A protein surface that mixes aromatic and aliphatic side chains with charged ones poses a double problem: a binder must cover the greasy parts closely without burying polar groups that have no partner. The largely helical site on this TetR/AcrR family transcriptional regulator from Actinomycetota is such a surface, and the binder is a 73-residue minibinder. All structures and all changes in binding come from computation, not from experiment.

Target sequence: MEGGPVPSIEEPRNARSRRTHQALLVAARELIEQDGLAALTMTTVAERAGVSRRATYLHFASRTDLILALYRHLGETERLGESLQAVWDSPDAVSAVAEWAAHIARAHPRILAVSRAVESARHDDPGAAAMWEYTMSNWLRGCTRLVAWLERDGVLHPGLTVRTAADLLWGLMSWDLLERLIVDRGWSADEFADRLEALLTATFVDQGRRL

Starting binder: DDDDDDDDDEEERRERNEAQAELFREVIAYLDSPDFDEDTDREEIERFIYEQSPDTSVARAVLEFVEAQLDIF

Folding the sequences together gives this model.
């Protein structure tokens, strides 16, 4: 199975190979975040990373493979698990809704550009489509966990079931909502968190019982 | 001829990517099934993945991504 010529980098674990691999990932993320997804090409990433196009192709077969490599490690790089854990550590479900809004506001702007790149790639790449679908399914399970907690605490809005509340919360977590308010309209993360919390509370929590 | 070896590597990479995509869809269906209980069945995800995929490298790649995502949502 190991066919084909391999350039001077025969072992991906050596220090030079690892340094080149990481330089390409850093360069790709910078291009996407600073100049937009269209600026990312195998040529531009090689130039930004200070390596040849040939070396670039030894690490990543395509622009999409590079994007997916960024995506695979995004949660660890941005410490999303630590940020989200504050939600589940809340003393009750209503407090968890507030922390959910805070989590979105502090964490999601940092992953927006790479997430949009995968979202764009999913239309033409089965691997991107599958990883995107998995992530969206995982988000829905998280949304379901939160609204099910509201129901267990007896404070879920009486007009909603857990299913409809989870679907609606998942829809509200749209990248479009975040991008329009924070990026396009210039809302601070604090303002976004406050307004999102108010929206989620008014929508999902039985305010008559909260008193 | 030397440069033509890239076509075989590209086909193998494409086949691996397609196998990974299929396995991801199987994992999604499993996690969404009524038989799955996230609180007690996390270890079973690994077993499911390796049972569904005869290619160990495909299974490992999918498992690593799935495990990275379990604690995020």
């Amino acid at each position: 199975m190991e066919g084909g010529p391999v350039p001077s980098i025969e072992e991906p674990r050596n220090a030079r190979s690892r340094r080149t691999h990481q330089a390409l990932l850093v360069a790709a993320r910078e291009l996407i975040e600073q100049d937009g997804l269209a600026a990312l090409t195998m040529t531009t990433v090689a130039e930004r990373a200070g390596v040849s196009r040939r070396a670039t192709y030894l690490h990543f077969a395509s622009r999409t493979d590079l994007i997916l490599a960024l995506y695979r490690h995004l949660g660890e790089t941005e410490r999303l698990g630590e940020s989200l854990q504050a939600v589940w550590d809340s003393p009750d479900a209503v407090s968890a809704v507030a922390e959910w809004a805070a989590h979105i506001a502090r964490a999601h702007p940092r992953i927006l550009a790479v997430s949009r790149a995968v979202e764009s790639a999913r239309h033409d790449d089965p691997g991107a489509a599958a990883m995107w679908e998995y992530t969206m399914s995982n988000w829905l399970r998280g949304c379901t966990r939160l609204v099910a907690w509201l129901e267990r605490d007896g404070v879920l809005h009486p007009g909603l079931t857990v299913r409809t509340a989870a679907d609606l919360l998942w829809g509200l977590m749209s990248w479009d909502l975040l991008e329009r308010l924070i990026v396009d309209r210039g809302w601070s993360a604090d303002e976004f968190a406050d307004r999102l919390e108010a929206l989620l509370t008014a929508t999902f929590v039985d305010q008559g019982r909260r008193l | 001829d030397d440069d033509d070896d890239d076509d075989d590597d590209e086909e193998e990479r494409r086949e691996r990517n397609e196998a990974q995509a299929e396995l991801f869809r199987e994992v999604i269906a499993y996690l969404d099934s009524p038989d799955f209980d996230e609180d007690t069945d996390r270890e079973e995800i690994e077993r499911f993945i390796y049972e569904q995929s005869p290619d160990t490298s495909v299974a490992r790649a999918v498992l690593e991504f799935v495990e990275a995502q379990l604690d995020i949502f």

At the start, the binder's first and third helices meet around target Tyr134, which touches binder Phe24, Ile28, Leu31, Phe65, Val66 and Gln69. Binder Asp32 forms a salt bridge with target Arg141, and the binder's terminal Phe73 rests on target Asn138 and Trp139. Each trial alters the working design, meaning the best binder so far, and is judged against it.

Trial 1 combines I28F, L70T and D71H, and the predicted effect is negative. Binder Ile28 lies against target Glu133 and Tyr134, while binder Leu70 and Asp71 only graze the site. The variant has no reliable pose. A phenyl ring may crowd position 28, and threonine suits a helix less well than leucine, but the substitutions cannot be judged separately.

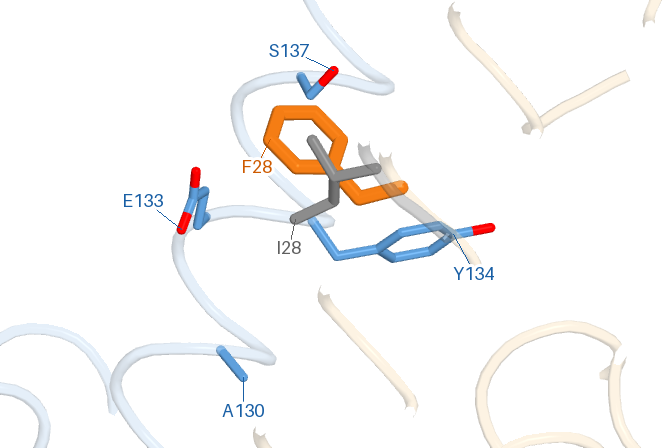
I28F beside target Ala130, Glu133, Tyr134 and Ser137, with the old side chain gray, the new one orange and target residues blue. In every panel, a dashed line is a polar contact in that particular model; the text counts only contacts that most of the models share.

Trial 2 makes F24L alone, which the calculation disfavors. In the first helix, binder Phe24 covers target Ala130, Met131 and Tyr134. Leucine keeps the hydrophobic character with less surface, which may be too little in this design, though the model is too uncertain to show its contacts.

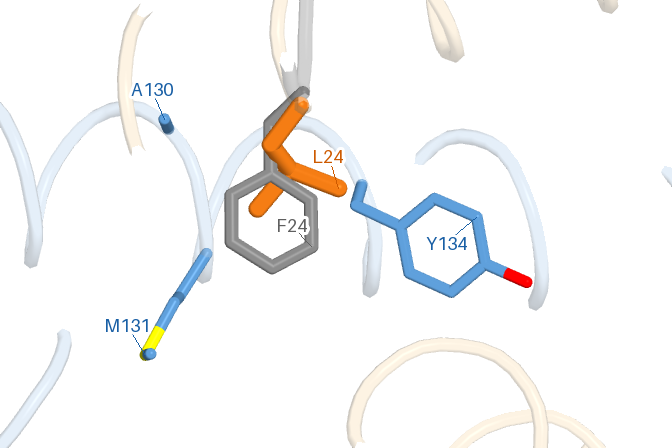
F24L with target Ala130, Met131 and Tyr134.

In trial 3, F24N is strongly disfavored. Again no dependable pose emerges. Asparagine would put a small polar amide against the same largely nonpolar patch, probably giving up bound water with little in return.

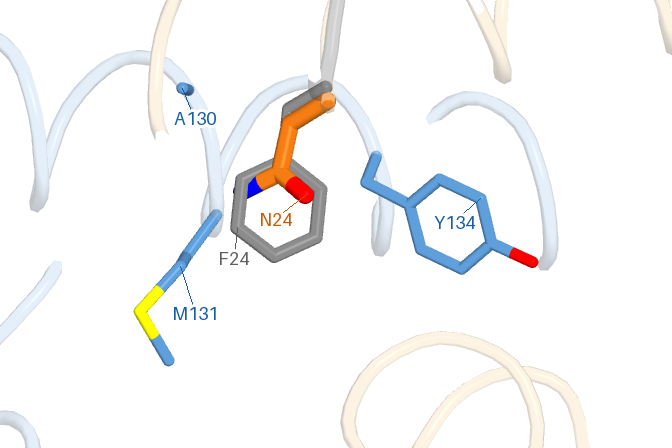
F24N, laid onto the earlier design's pose, with target Ala130, Met131 and Tyr134.

Trial 4 brings together V27Y, F65Y and F73M, with a negative predicted effect. Binder Val27 sits at the edge of target Tyr134, and binder Phe65 nestles among target Tyr71, Arg72, Met131 and Tyr134. The variant cannot be placed with confidence. Added bulk at 27, a buried hydroxyl at 65 or the lost ring at 73 could each be responsible.

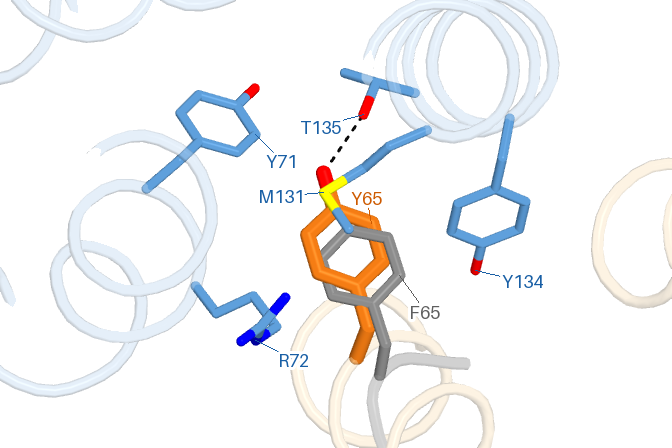
F65Y among target Tyr71, Arg72, Met131, Tyr134 and Thr135.

Trial 5 tests F24W, and the calculation disfavors it by a wide margin. No trustworthy pose is found here either. Tryptophan offers ample nonpolar surface, so the likely difficulty is fitting its larger ring system against target Ala130, Met131 and Tyr134.

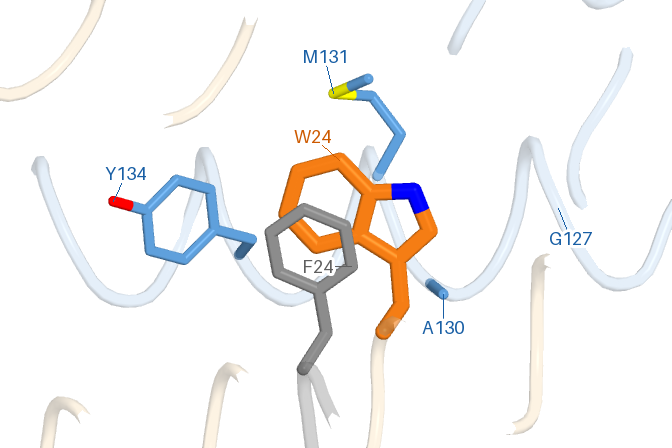
F24W near target Gly127, Ala130, Met131 and Tyr134.

Trial 6 makes F73Y, and the predicted effect is large and positive. Binder Tyr73 keeps the old contacts with target Asn138 and Trp139, adds packing against Trp100 and His108, and hydrogen bonds to His108. Tyrosine seems well suited to an aromatic pocket that also holds a polar partner.

The pose shifts too. Binder Arg16 forms a salt bridge and binder Gln20 a hydrogen bond with target Asp65, while binder Phe24 leaves target Met131 and binder Phe65 leaves target Arg72. The benefit may therefore extend beyond the pocket. F73Y enters the working design.

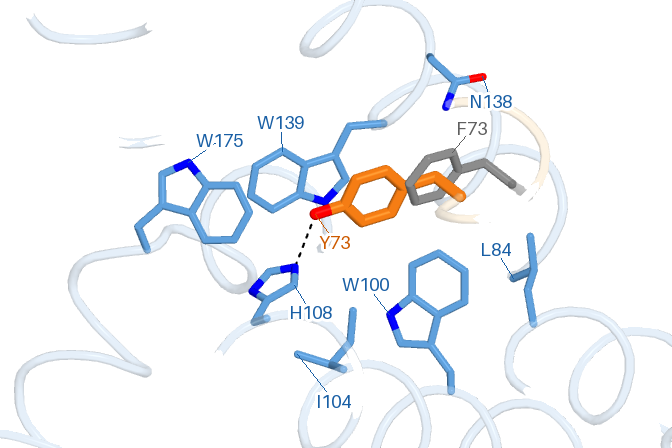
F73Y among target Leu84, Trp100, Ile104, His108, Asn138, Trp139 and Trp175.

With V66A, trial 7 is heavily disfavored. Alanine in the third helix still touches target Tyr134, as valine did, and gains a backbone hydrogen bond to it. However, the salt bridge from binder Glu67 to target Arg72 goes, as does the packing of binder Gln69 on target Asn138. Despite some new contacts elsewhere, valine's branched bulk appears to matter for seating this helix.

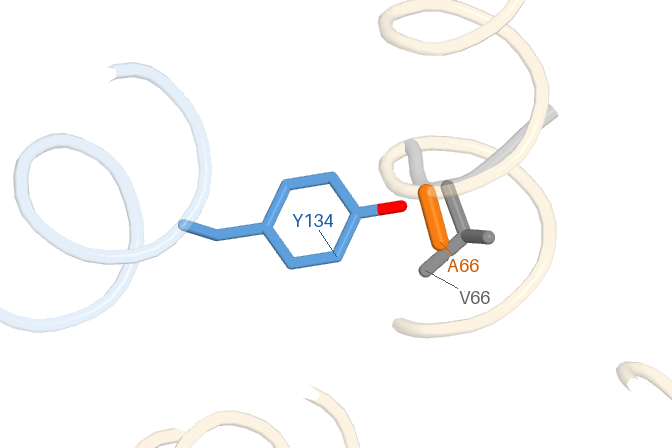
V66A against target Tyr134.

Trial 8 pairs D6S with I72Y, and the predicted effect is strongly negative. Binder position 6 has no lasting target contact in either form. Binder Ile72 packs against target Leu80 and Ile111, with a backbone hydrogen bond to His103. Tyrosine keeps Leu80 but trades the others for Gly75 and Gly81, and binder Glu64 loses target Ala69 and Arg72. The ring may sit poorly here, although it is not tested alone.

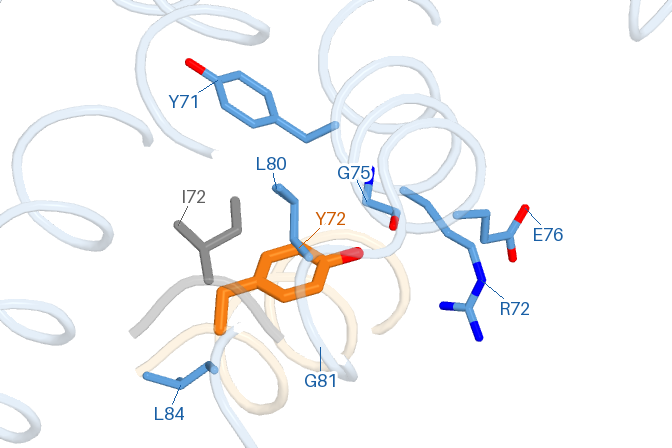
I72Y with target Tyr71, Arg72, Gly75, Glu76, Leu80, Gly81 and Leu84.

Trial 9 introduces D8S and Y73L, which the calculation strongly disfavors. Binder position 8 stays clear of the target. Leucine at 73 touches target Leu84, Asn138 and Gly142, giving up Trp100, Trp139 and His108. Losing both the ring and its hydrogen bond is the likeliest explanation.

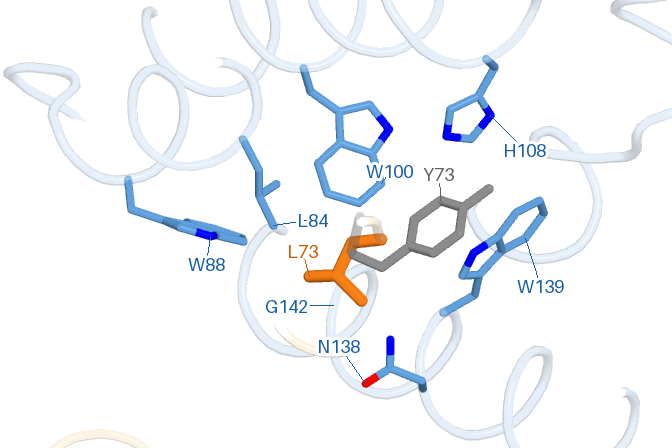
Y73L among target Leu84, Trp88, Trp100, His108, Asn138, Trp139 and Gly142.

For D8G, L31F and Q69E in trial 10, the predicted effect is large and negative. In the working design, binder Leu31 leans on target Arg141, and binder Gln69 lies against target Tyr134, Thr135 and Asn138. The variant yields no credible pose. Glutamate could bury an unpaired charge, but the larger ring at 31 or a helix-loosening glycine at 8 may also contribute.

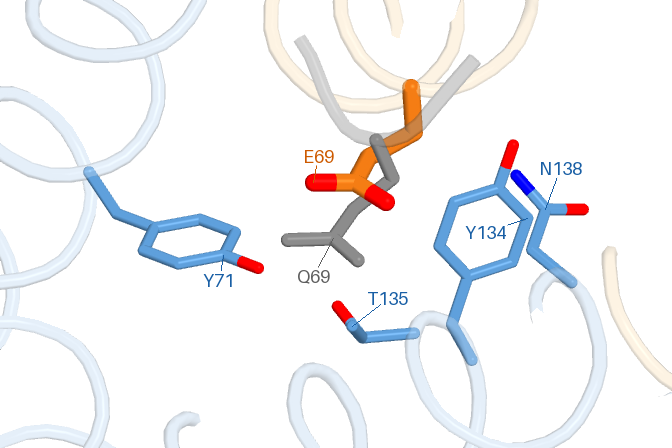
Q69E with target Tyr71, Tyr134, Thr135 and Asn138.

Trial 11 combines D6S, L31Q and E38P, and is favored by the calculation. Binder Gln31 retains leucine's contact with target Arg141 and adds packing and a hydrogen bond to Tyr134. An amide plausibly suits this partly polar edge. Binder Pro38 drops glutamate's faint contact with target Arg145 and Arg152, Ser6 makes no steady contact, and Gln69 and Tyr73 stop packing on target Asn138. L31Q offers the most visible explanation, but the gain belongs to the set, and all three are carried forward.

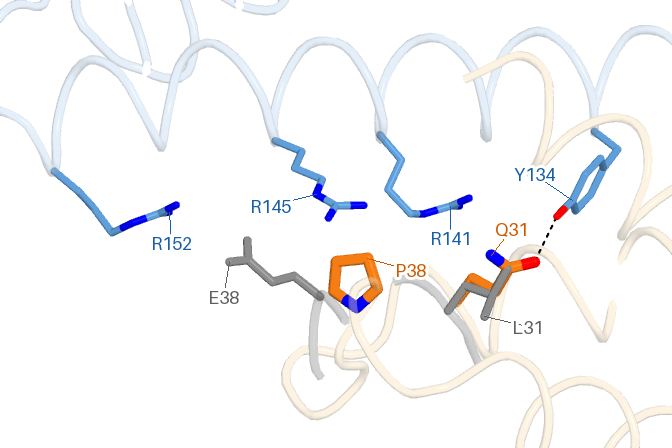
L31Q and E38P with target Tyr134, Arg141, Arg145 and Arg152.

Trial 12 makes Q69F, D71N and Y73K, and the calculation strongly disfavors the result. The pose moves: binder Phe69 exchanges packing on target Tyr134 and Thr135 for Tyr71, Gly75 and Leu80, and binder Asn71 leaves target Gly81 to hydrogen bond with Gln85. Binder Lys73 holds no steady contact, and binder Arg16 loses its packing on target Ala61 and Asp65. Vacating the aromatic pocket is a plausible cause, though not an isolated one.

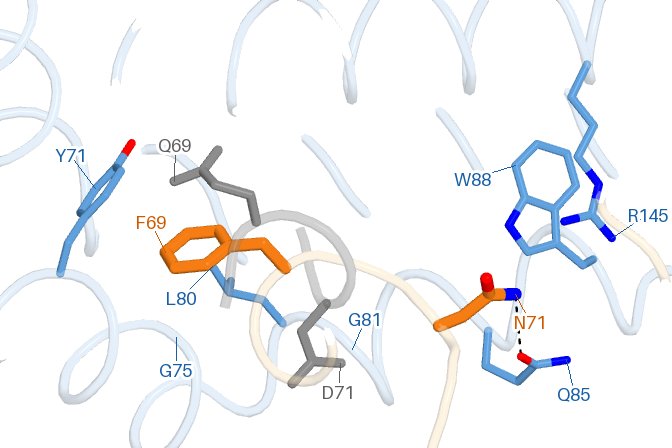
Q69F and D71N with target Tyr71, Gly75, Leu80, Gly81, Gln85, Trp88 and Arg145.

In trial 13, F24L is joined by D39N, and the predicted effect is positive. Binder Leu24 keeps target Ala130 and Tyr134 and reaches Met131 in place of Leu68. Binder Asn39, in a loop, loses aspartate's slight contact with target Arg145. Binder Asp32 gains a hydrogen bond to target Ser137, and binder Tyr73 regains target Asn138.

F24L alone was disfavored in the starting design, so either the intervening changes make leucine a better fit or D39N supplies the gain. Both substitutions join the working design.

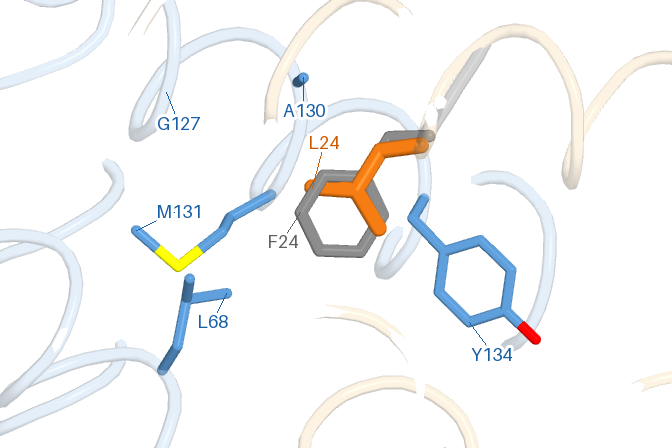
F24L with target Leu68, Gly127, Ala130, Met131 and Tyr134.

Trial 14 couples D7P with I72Y, and the predicted effect is essentially neutral. Binder position 7 stays off the target. Binder Tyr72 lies on target Gly75 and Leu80, losing Ile111 and His103, while binder Tyr73 loses target Trp100 and its hydrogen bond to His108. The contacts do not explain why these losses cost so little. The working design is unchanged.

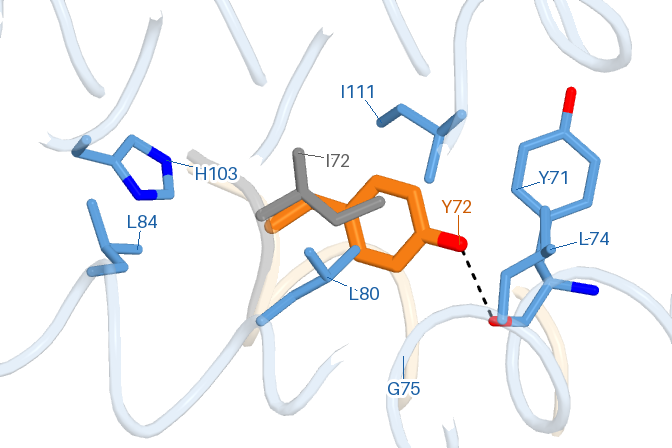
I72Y with target Tyr71, Leu74, Gly75, Leu80, Leu84, His103 and Ile111.

Trial 15 joins V66A to I72Y, a pair that is sharply disfavored. Binder Ala66 still touches target Tyr134, and binder Tyr72 now packs on target Leu80 and His108, hydrogen bonding to the latter. Binder Gln31 gains a hydrogen bond to target Asn138, but those from binder Asp32 to target Ser137 and from the binder's Gln69 backbone to Asn138 disappear. Since V66A was costly alone and I72Y was tolerated alongside D7P, alanine is the stronger suspect.

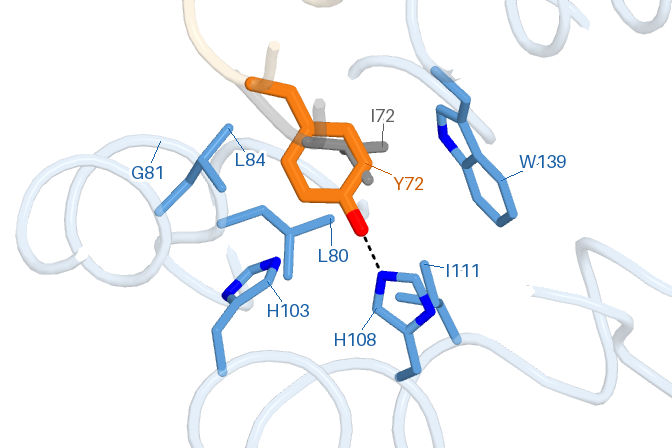
I72Y with target Leu80, Gly81, Leu84, His103, His108, Ile111 and Trp139.

Trial 16 makes Q69M, to which the calculation is about indifferent. Methionine preserves the packing on target Tyr134 and Thr135 and the backbone hydrogen bond to Asn138. It exchanges glutamine's hydrogen bond to Thr135 for contact with target Tyr71, while binder Tyr73 loses target Trp100. A long, flexible, uncharged side chain seems sufficient here, and Gln69 stays.

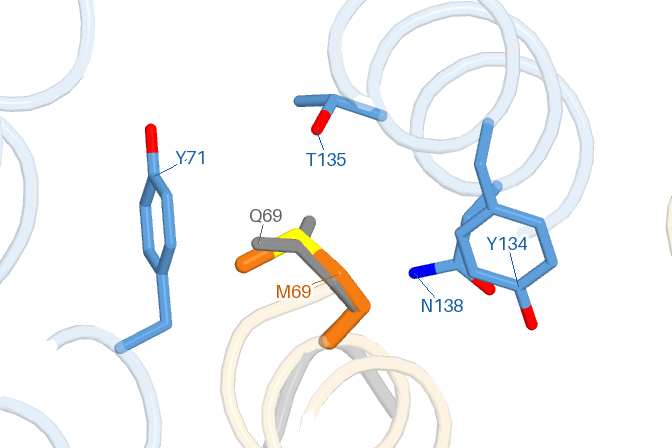
Q69M with target Tyr71, Tyr134, Thr135 and Asn138.

The best design overall is that of trial 13, carrying D6S, F24L, L31Q, E38P, D39N and F73Y. The calculation favors it greatly over the start and models its interface with confidence.

Final binder: DDDDDSDDDEEERRERNEAQAELLREVIAYQDSPDFDPNTDREEIERFIYEQSPDTSVARAVLEFVEAQLDIY

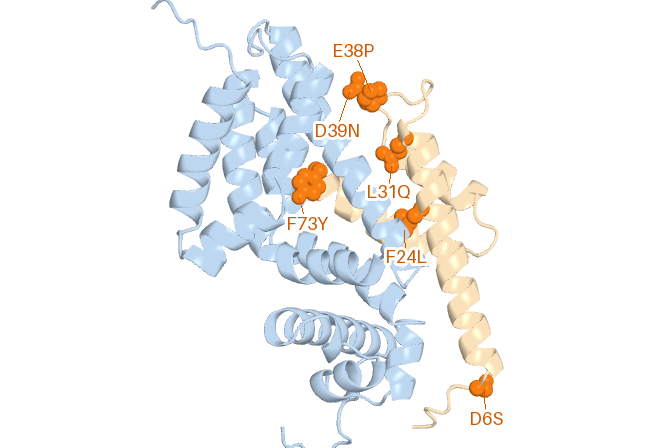
The whole final complex, with the target pale blue, the binder pale orange and the side chains that differ from the start as orange spheres.

The predictions favor, above all, tyrosine at binder position 73, set among target Trp100, His108 and Trp139 with a hydrogen bond to His108. It is the only substitution favored in isolation, and variants with leucine or lysine there fare much worse. Beside it, binder Ile72 fits target Leu80 and Ile111, and no variant with tyrosine at 72 brings a gain.

Around target Tyr134, the predictions favor close nonpolar packing from binder positions 24, 28, 65 and 66. Position 24 takes leucine or phenylalanine, depending on context, while asparagine and tryptophan are best avoided. Valine at 66 should keep its bulk. Ile28 and Phe65 were changed only in disfavored combinations, so the case for keeping them is less direct. Position 69 accepts glutamine or methionine, whereas glutamate and phenylalanine appear only in strongly disfavored sets.

At the rim, the favored design uses polar partners: binder Gln31 for target Tyr134, binder Asp32 for target Ser137 and Arg141, binder Arg25 for target Glu133, and binder Arg16 and Gln20 for target Asp65. None is tested alone, but together they suggest that this target prefers a snug nonpolar center, a matched polar edge and a tyrosine in its aromatic pocket.